# Pairing a minibinder with a strand of 6-pyruvoyl-tetrahydropterin synthase

An exposed β-strand offers backbone hydrogen bonds, but water already satisfies them. A binder has to replace that water with well-aligned partners while fitting its side chains among the neighboring charged and nonpolar groups. That is the problem posed by this site on 6-pyruvoyl-tetrahydropterin synthase from *Fervidicoccus fontis*.

Target sequence: MSGNISLGRVNKIQVGVENISFDASHYTKSSDGKCENLHGHTFILSVEYEGNFNQESGMVFDFIELKKIIKDVIKDYDHKLILPAKDKENTRIEGEFSLSVKYLDYPAATTEYIALSIFHDIAEKLKGRIKIKLYEGMNNYVVIEGESA

Starting minibinder, 92 residues: GRRYHDFFLEADEGGKPLFVFIAAHAVPHAAPGGIITIYAYPFSFELSDEELEAKKERVLRALRRAGISEEDLERAERMLDELIAVIRRARQ

Here is the predicted structure of the unmutated complex.
């Protein structure tokens, strides 16, 4: 059973899936006399994963499976109005369409908290070191990196 | 700062794709902690150009009755015009 391929001075091998998008709106209350803002955006998610190299498969993780995990997580955010759970009692939805809402267990629905929520959802399904980058529109992004238990 | 925002997004109703016009109006003194009212109106790809324009006008009247200012109604009209333009382009 010896035959492990030497990685030499390689410190890590990471695999990733980039540019998985979803459309959502979010509301923030950070405006303290400024407008509270409800914005619709295309969000763009990239995920990197570092795990053990499997010599038999030649993979750290199957890209198809990684992409499936990511897409399954973002279904909960896609085509949603994203609100902090604390605002549920003070939000009314009216008109002729029933909006689907994603409530976050965070004080605000900022891009940072959306990214943190997504990170934890991925970490429930993927064990190892995970790094995500979440774009809000074209130019603004958040990076979260950490270990999943 | 503004207490009114709008946009539109793609959605699905019974397996049929459509666009939804969304407007949000924050009324900070309506209750402890304020009230955010979100208005959502579907615009089906099956509506004729005349029906799209008529629905736009109906939405604007509903927003006016809800107390949306004339300045913000001008924003809403521009967004609704863009939404309708997107629907018309998708038909071509």
């Amino acid at each position: 059973m010896s035959g492990n391929i030497s990685l030499g001075r390689v410190n890590k091998i990471q695999v990733g899936v980039e540019n998985i998008s979803f459309d959502a709106s979010h509301y923030t209350k950070s405006s303290d006399g400024k407008c509270e803002n409800l914005h619709g955006h295309t969000f763009i998610l990239s995920v990197e994963y570092e795990g053990n190299f499997n010599q038999e498969s030649g993979m750290v993780f199957d890209f198809i499976e990684l992409k499936k995990i990511i897409k399954d997580v973002i279904k909960d955010y896609d085509h949603k109005l994203i609100l902090p759970a604390k605002d549920k009692e003070n939000t009314r939805i009216e008109g002729e369409f029933s909006l689907s809402v994603k409530y976050l267990d965070y004080p605000a629905a900022t891009t940072e908290y959306i990214a943190l929520s997504i990170f934890h959802d991925i970490a429930e399904k993927l064990k190892g070191r995970i790094k995500i980058k979440l774009y809000e529109g074209m130019n603004n992004y958040v990076v979260i990196e950490g270990e999943s238990a | 700062g503004r207490r009114y925002h709008d946009f539109f997004l793609e959605a699905d109703e019974g397996g049929k794709p459509l666009f939804v016009f969304i407007a949000a109006h924050a009324v900070p003194h309506a209750a402890p902690g304020g009230i955010i009212t979100i208005y959502a109106y579907p615009f089906s790809f099956e509506l004729s150009d005349e029906e799209l324009e008529a629905k736009k006008e109906r939405v604007l009247r509903a927003l006016r009755r809800a107390g949306i200012s004339e300045e913000d109604l001008e924003r809403a009209e521009r967004m609704l015009d863009e939404l309708i333009a997107v629907i018309r382009r998708a038909r071509q």

The binder's third strand pairs with the target from N90 to F97, while its first two strands reach target L38, H79 and F97. All structures and outcomes here are computational predictions, plausible but not measured in any experiment. Each design is built from and compared with the reference, the leading sequence at that point. Substitutions always refer to the binder.

## Design 1: A24N, A26L, I38M, A40L

Binder A24 and A26 touch target L38 and E36. I38 and A40 belong to the paired strand, with contacts to target L81 and L99, respectively.

The modelled interface deteriorates, and the reference stays. The binder shifts, and although M38 reaches more nonpolar residues, L26 loses target E36 and L40 loses the backbone bonds to target E96 and F97. Bulk at position 40 may disturb the pairing, though no substitution is tested alone.

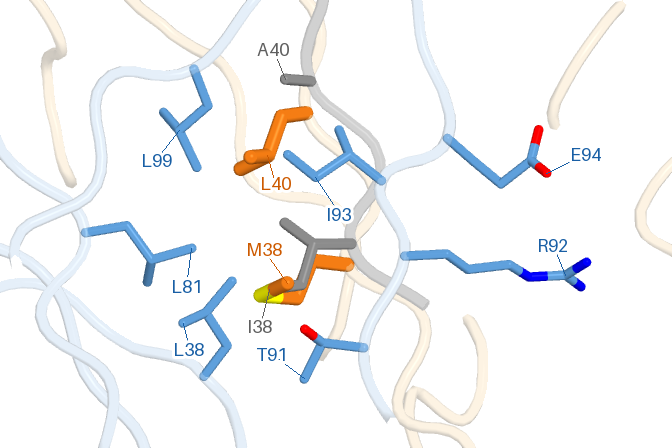
I38M and A40L near target L81, I93 and L99, with old side chains gray, new ones orange and target residues blue. The close-ups each come from a single predicted structure, whose polar contacts are dashed; some don't hold up in repeat predictions, and the text doesn't count them.

## Design 2: G1Q, D12Y, G34K, Y39F

Binder G1, D12 and G34 only graze the target, while Y39 rests against target E94.

This design scores about level with the reference and is not kept. F39 still meets target E94, suggesting that the hydroxyl is dispensable. The other new residues remain peripheral.

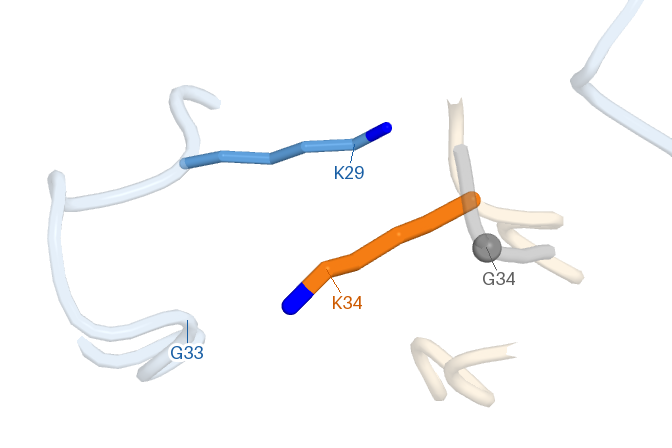
G34K with target K29 and G33.

## Design 3: R3K, G34L

Binder R3 and G34 sit in loops, brushing target E36 and N90.

The pair is predicted to destabilize the complex greatly, and the model cannot place the binder reliably. Such faint original contacts do not explain the loss.

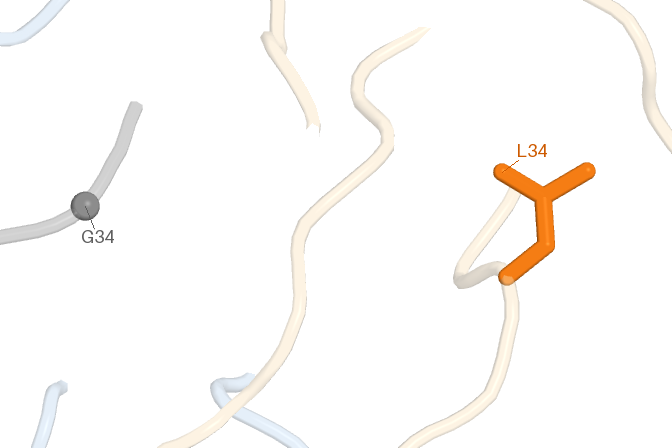
G34L laid onto the reference pose, with no target residue close enough to draw.

## Design 4: A11P

Binder A11, in the first strand, lies against target F97.

The variant is expected to be a weaker binder and is dropped. P11 makes no lasting target contact, and binder F7 loses target G40. Proline lacks an amide hydrogen and restricts the backbone, so it may distort this strand.

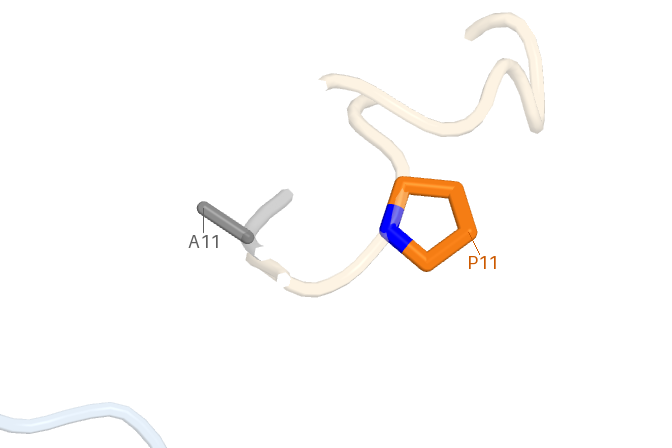
A11P with the old binder laid onto the new pose and no target residue close enough to draw.

## Design 5: L9P, A24L, I35E, T37I

Binder L9 has no consistent partner, and A24 touches target L38. In the paired strand, I35 meets target N90 and R92, and T37 meets target E94.

The modelled interface improves, making this the reference. The binder settles into a new position, with P9 against target D23 and its backbone bonded to target H79. L24 spans target Y27, C35 and L38, E35 forms a salt bridge with target R92, and I37 lies against target R92 and E94. Binder R3 and D6 gain hydrogen bonds to the backbone of target L38 and G40. Better nonpolar coverage and charge pairing probably both help, but their shares are unknown.

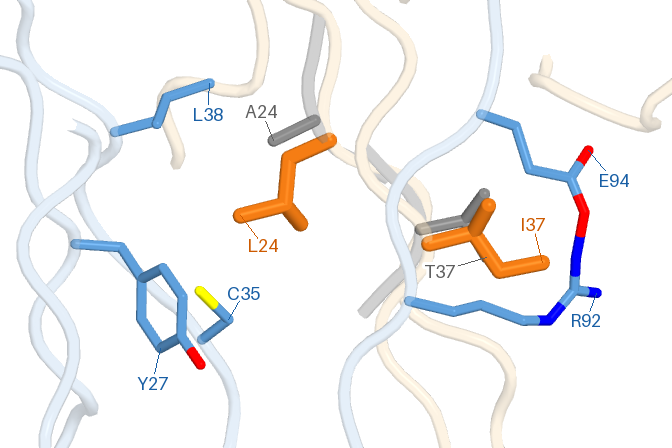
A24L and T37I among target Y27, C35, L38, R92 and E94.

## Design 6: A11P

In the current reference, binder A11 has no regular contact with the target.

Proline again scores below alanine. It makes no lasting contact either, while binder R3 loses its backbone pairing with target L38 and binder F8 loses target S25. These distant losses fit an effect on strand shape, so A11 stays.

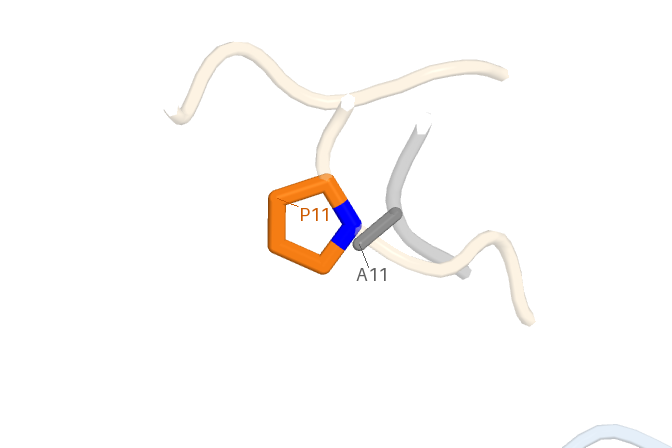
A11P, with no target residue close enough to draw.

## Design 7: R2K, A40E, Y41F, K55R

Binder R2 touches target E36, and A40 pairs with the target backbone beside L99. Y41 covers target G95 and E96, and K55 forms a salt bridge with that E96.

A much weaker binder is expected, and no dependable arrangement emerges. A40E is the least conservative change and could put a charge against nonpolar target L99, but it cannot be singled out.

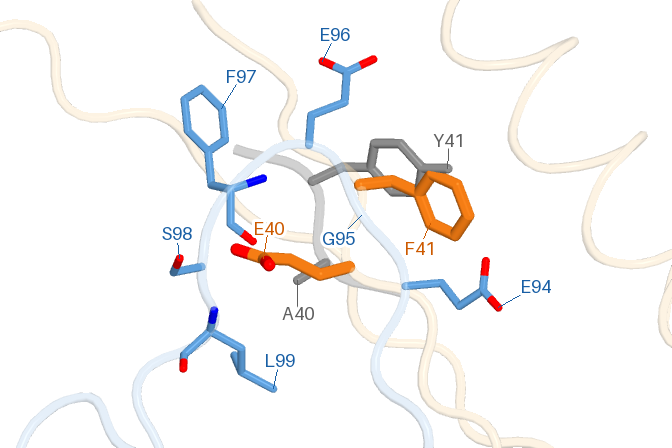
A40E and Y41F beside target E94 through L99.

## Design 8: E35F, A40Q

Binder E35 holds the salt bridge to target R92, and A40 bonds to the backbone of target E94, E96 and F97.

This design scores far below the reference. F35 lies along target N90 to R92 but cannot pair charges. Q40 gains a hydrogen bond to the backbone of target L99 while losing the one to F97. Either trade could be costly.

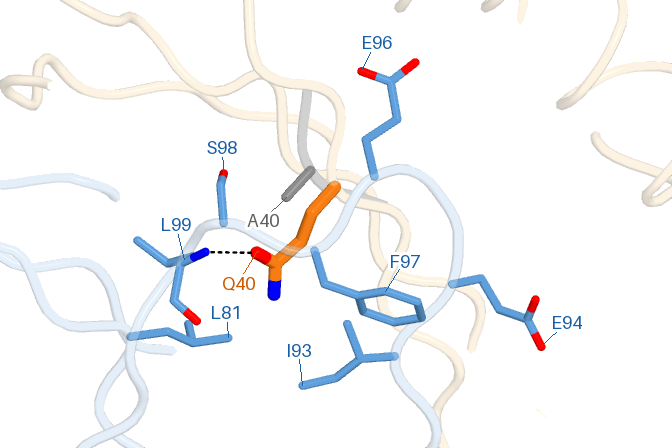
A40Q among target L81, I93, E94, E96, F97 and L99.

## Design 9: E35R

This substitution reverses the charge of binder E35, the partner of target R92.

It is predicted to destabilize the complex, so glutamate stays. R35 puts a positive charge beside target R92, and binder I37 loses contact with that arginine. Repulsion replacing attraction is the likely cause.

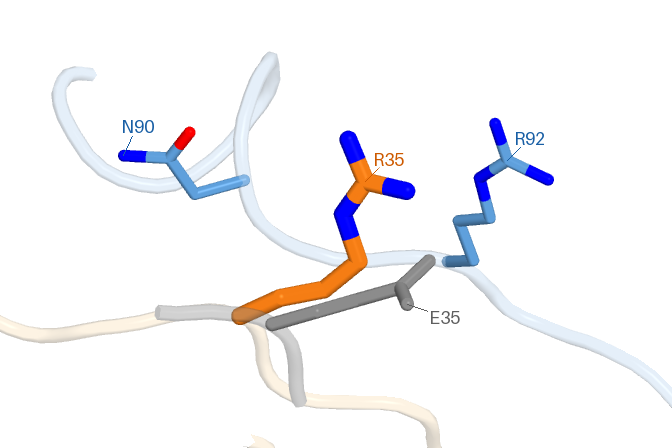
E35R beside target N90 and R92.

## Design 10: R2K, P9L

Binder R2 rests against target E36. P9 touches target D23 and bonds through its backbone to target H79.

The modelled interface deteriorates, leaving the reference unchanged. K2 makes a salt bridge to target E36, and L9 keeps the H79 bond but loses D23. Proline may hold the local shape better, though R2K could also contribute.

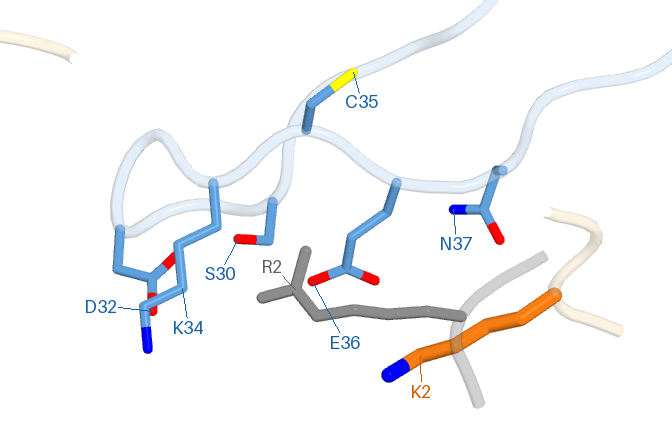
R2K near target D32, K34, C35, E36 and N37.

## Design 11: E10N

Binder E10 touches target H79 and F97 and hydrogen bonds to H79.

Asparagine is expected to give a stronger binder, and this becomes the reference. N10 keeps both neighbors and bonds to the backbone of target H79, while binder F8 gains target A24 and K80. A short, neutral amide probably fits here better than a longer carboxylate.

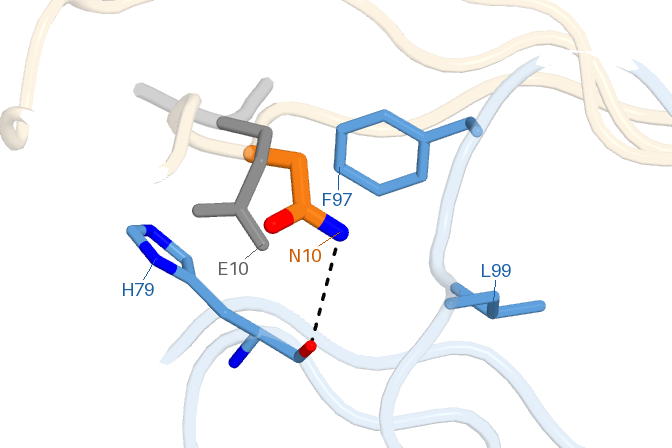
E10N beside target H79, F97 and L99.

## Design 12: Y4N, H5A

Binder Y4 skims target C35, E36 and L38, and H5 makes only glancing contact with that L38.

Together the substitutions are predicted to stabilize the complex, and both enter the reference. The new residues remain marginal. However, binder R3 gains a backbone hydrogen bond to target N37 and contact with L38, while binder R2 loses a salt bridge to target E36. Removing the rings may let this segment sit closer.

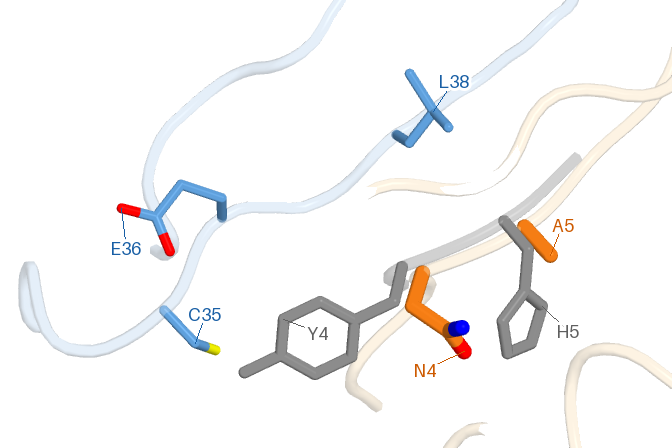
Y4N and H5A near target C35, E36 and L38.

## Design 13: L18V, E35L, A40P, S44P

Binder L18 touches target F97, E35 pairs with target R92, and A40 bonds to the target backbone. S44 has no persistent partner.

The result scores far below the reference, with no trustworthy placement. Proline at 40 cannot donate a backbone hydrogen bond and leucine at 35 cannot form a salt bridge, so both are plausible causes.

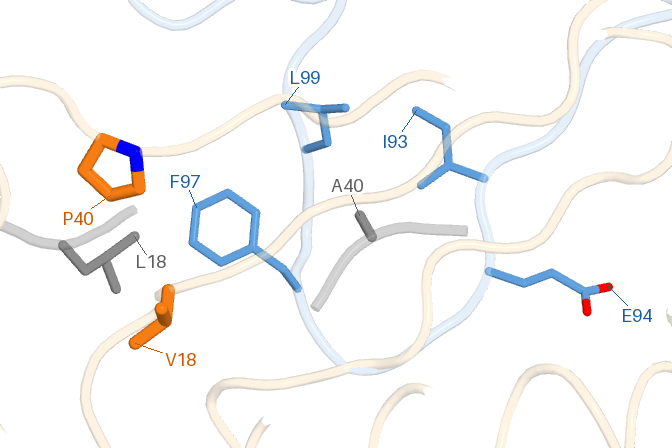
A40P and L18V laid onto the reference pose, near target I93, E94, F97 and L99.

## Design 14: D6N, I37L, Y39G, Y41F

Binder D6 touches target H39 and bonds to the backbone of target G40. I37, Y39 and Y41 line up against target R92, E94 and G95.

Predicted binding is far weaker, and the binder's position becomes uncertain. Glycine may loosen the paired strand, as may the loss of β-branching at 37, but the effects cannot be separated.

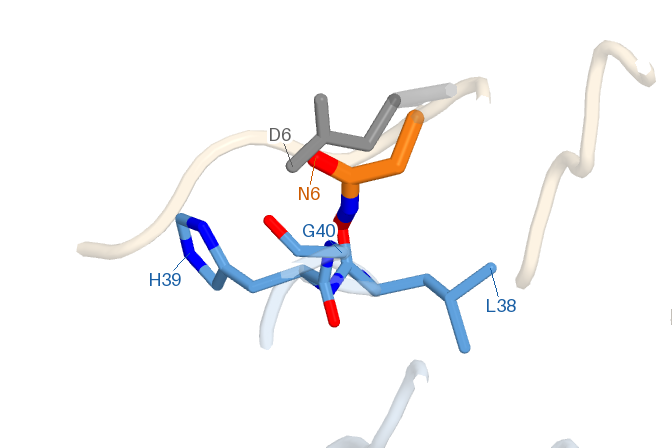
D6N beside target L38, H39 and G40.

## Design 15: G1N, N10Y

Binder G1 just reaches target N37, while N10 bonds to the backbone of target H79.

The modelled interface deteriorates sharply. Y10 still touches target H79 and F97 but lacks the hydrogen bond, and binder F8 and L18 lose those respective neighbors. Since N1 remains peripheral, the bulky ring is the likelier cause.

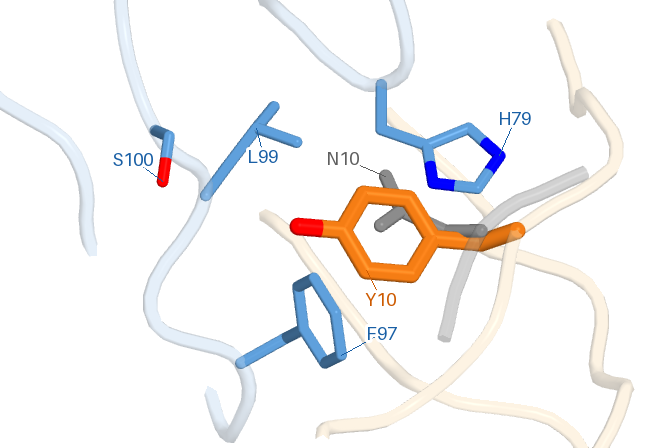
N10Y among target H79, F97, L99 and S100.

## What this target wants from a binder

Design 12 is the best overall and is expected to be a much stronger binder than the start. It carries Y4N, H5A, L9P, E10N, A24L, I35E and T37I.

Final sequence: GRRNADFFPNADEGGKPLFVFIALHAVPHAAPGGEIIIYAYPFSFELSDEELEAKKERVLRALRRAGISEEDLERAERMLDELIAVIRRARQ

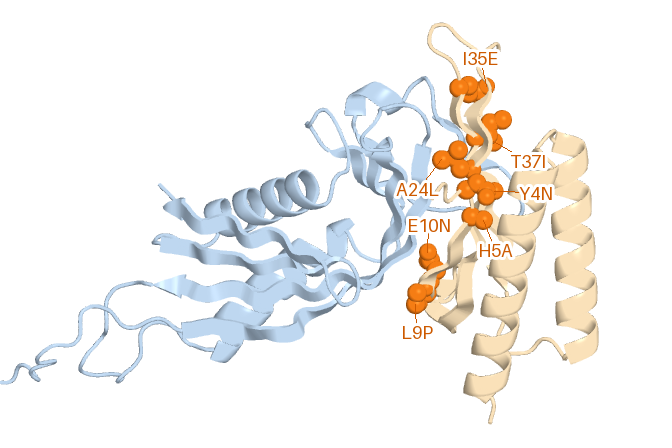
The final complex, with target pale blue, binder pale orange and side chains that differ from the start as orange spheres.

The predictions favor an intact edge strand, with binder I36, I38 and A40 pairing along target N90 to F97. Alanine appears to suit position 40: every replacement fares worse, though always alongside other substitutions. They also favor an acid at binder position 35 facing target R92, and the modelled complex retains binder K55 and R58 opposite target E96.

Elsewhere, the favored design has a compact amide at position 10 for target H79, proline at 9, and smaller side chains at 4 and 5 beside the anchoring R3 and D6. Binder F8 nestles among target D23 to S25, H79 and L99, while nonpolar L18 and V20 cover target F97, and I22 and L24 cover target L38.

The predictions argue against proline at 11 and positive charge at 35, and more tentatively against a large ring at 10 or glycine and proline within the paired stretch of strand.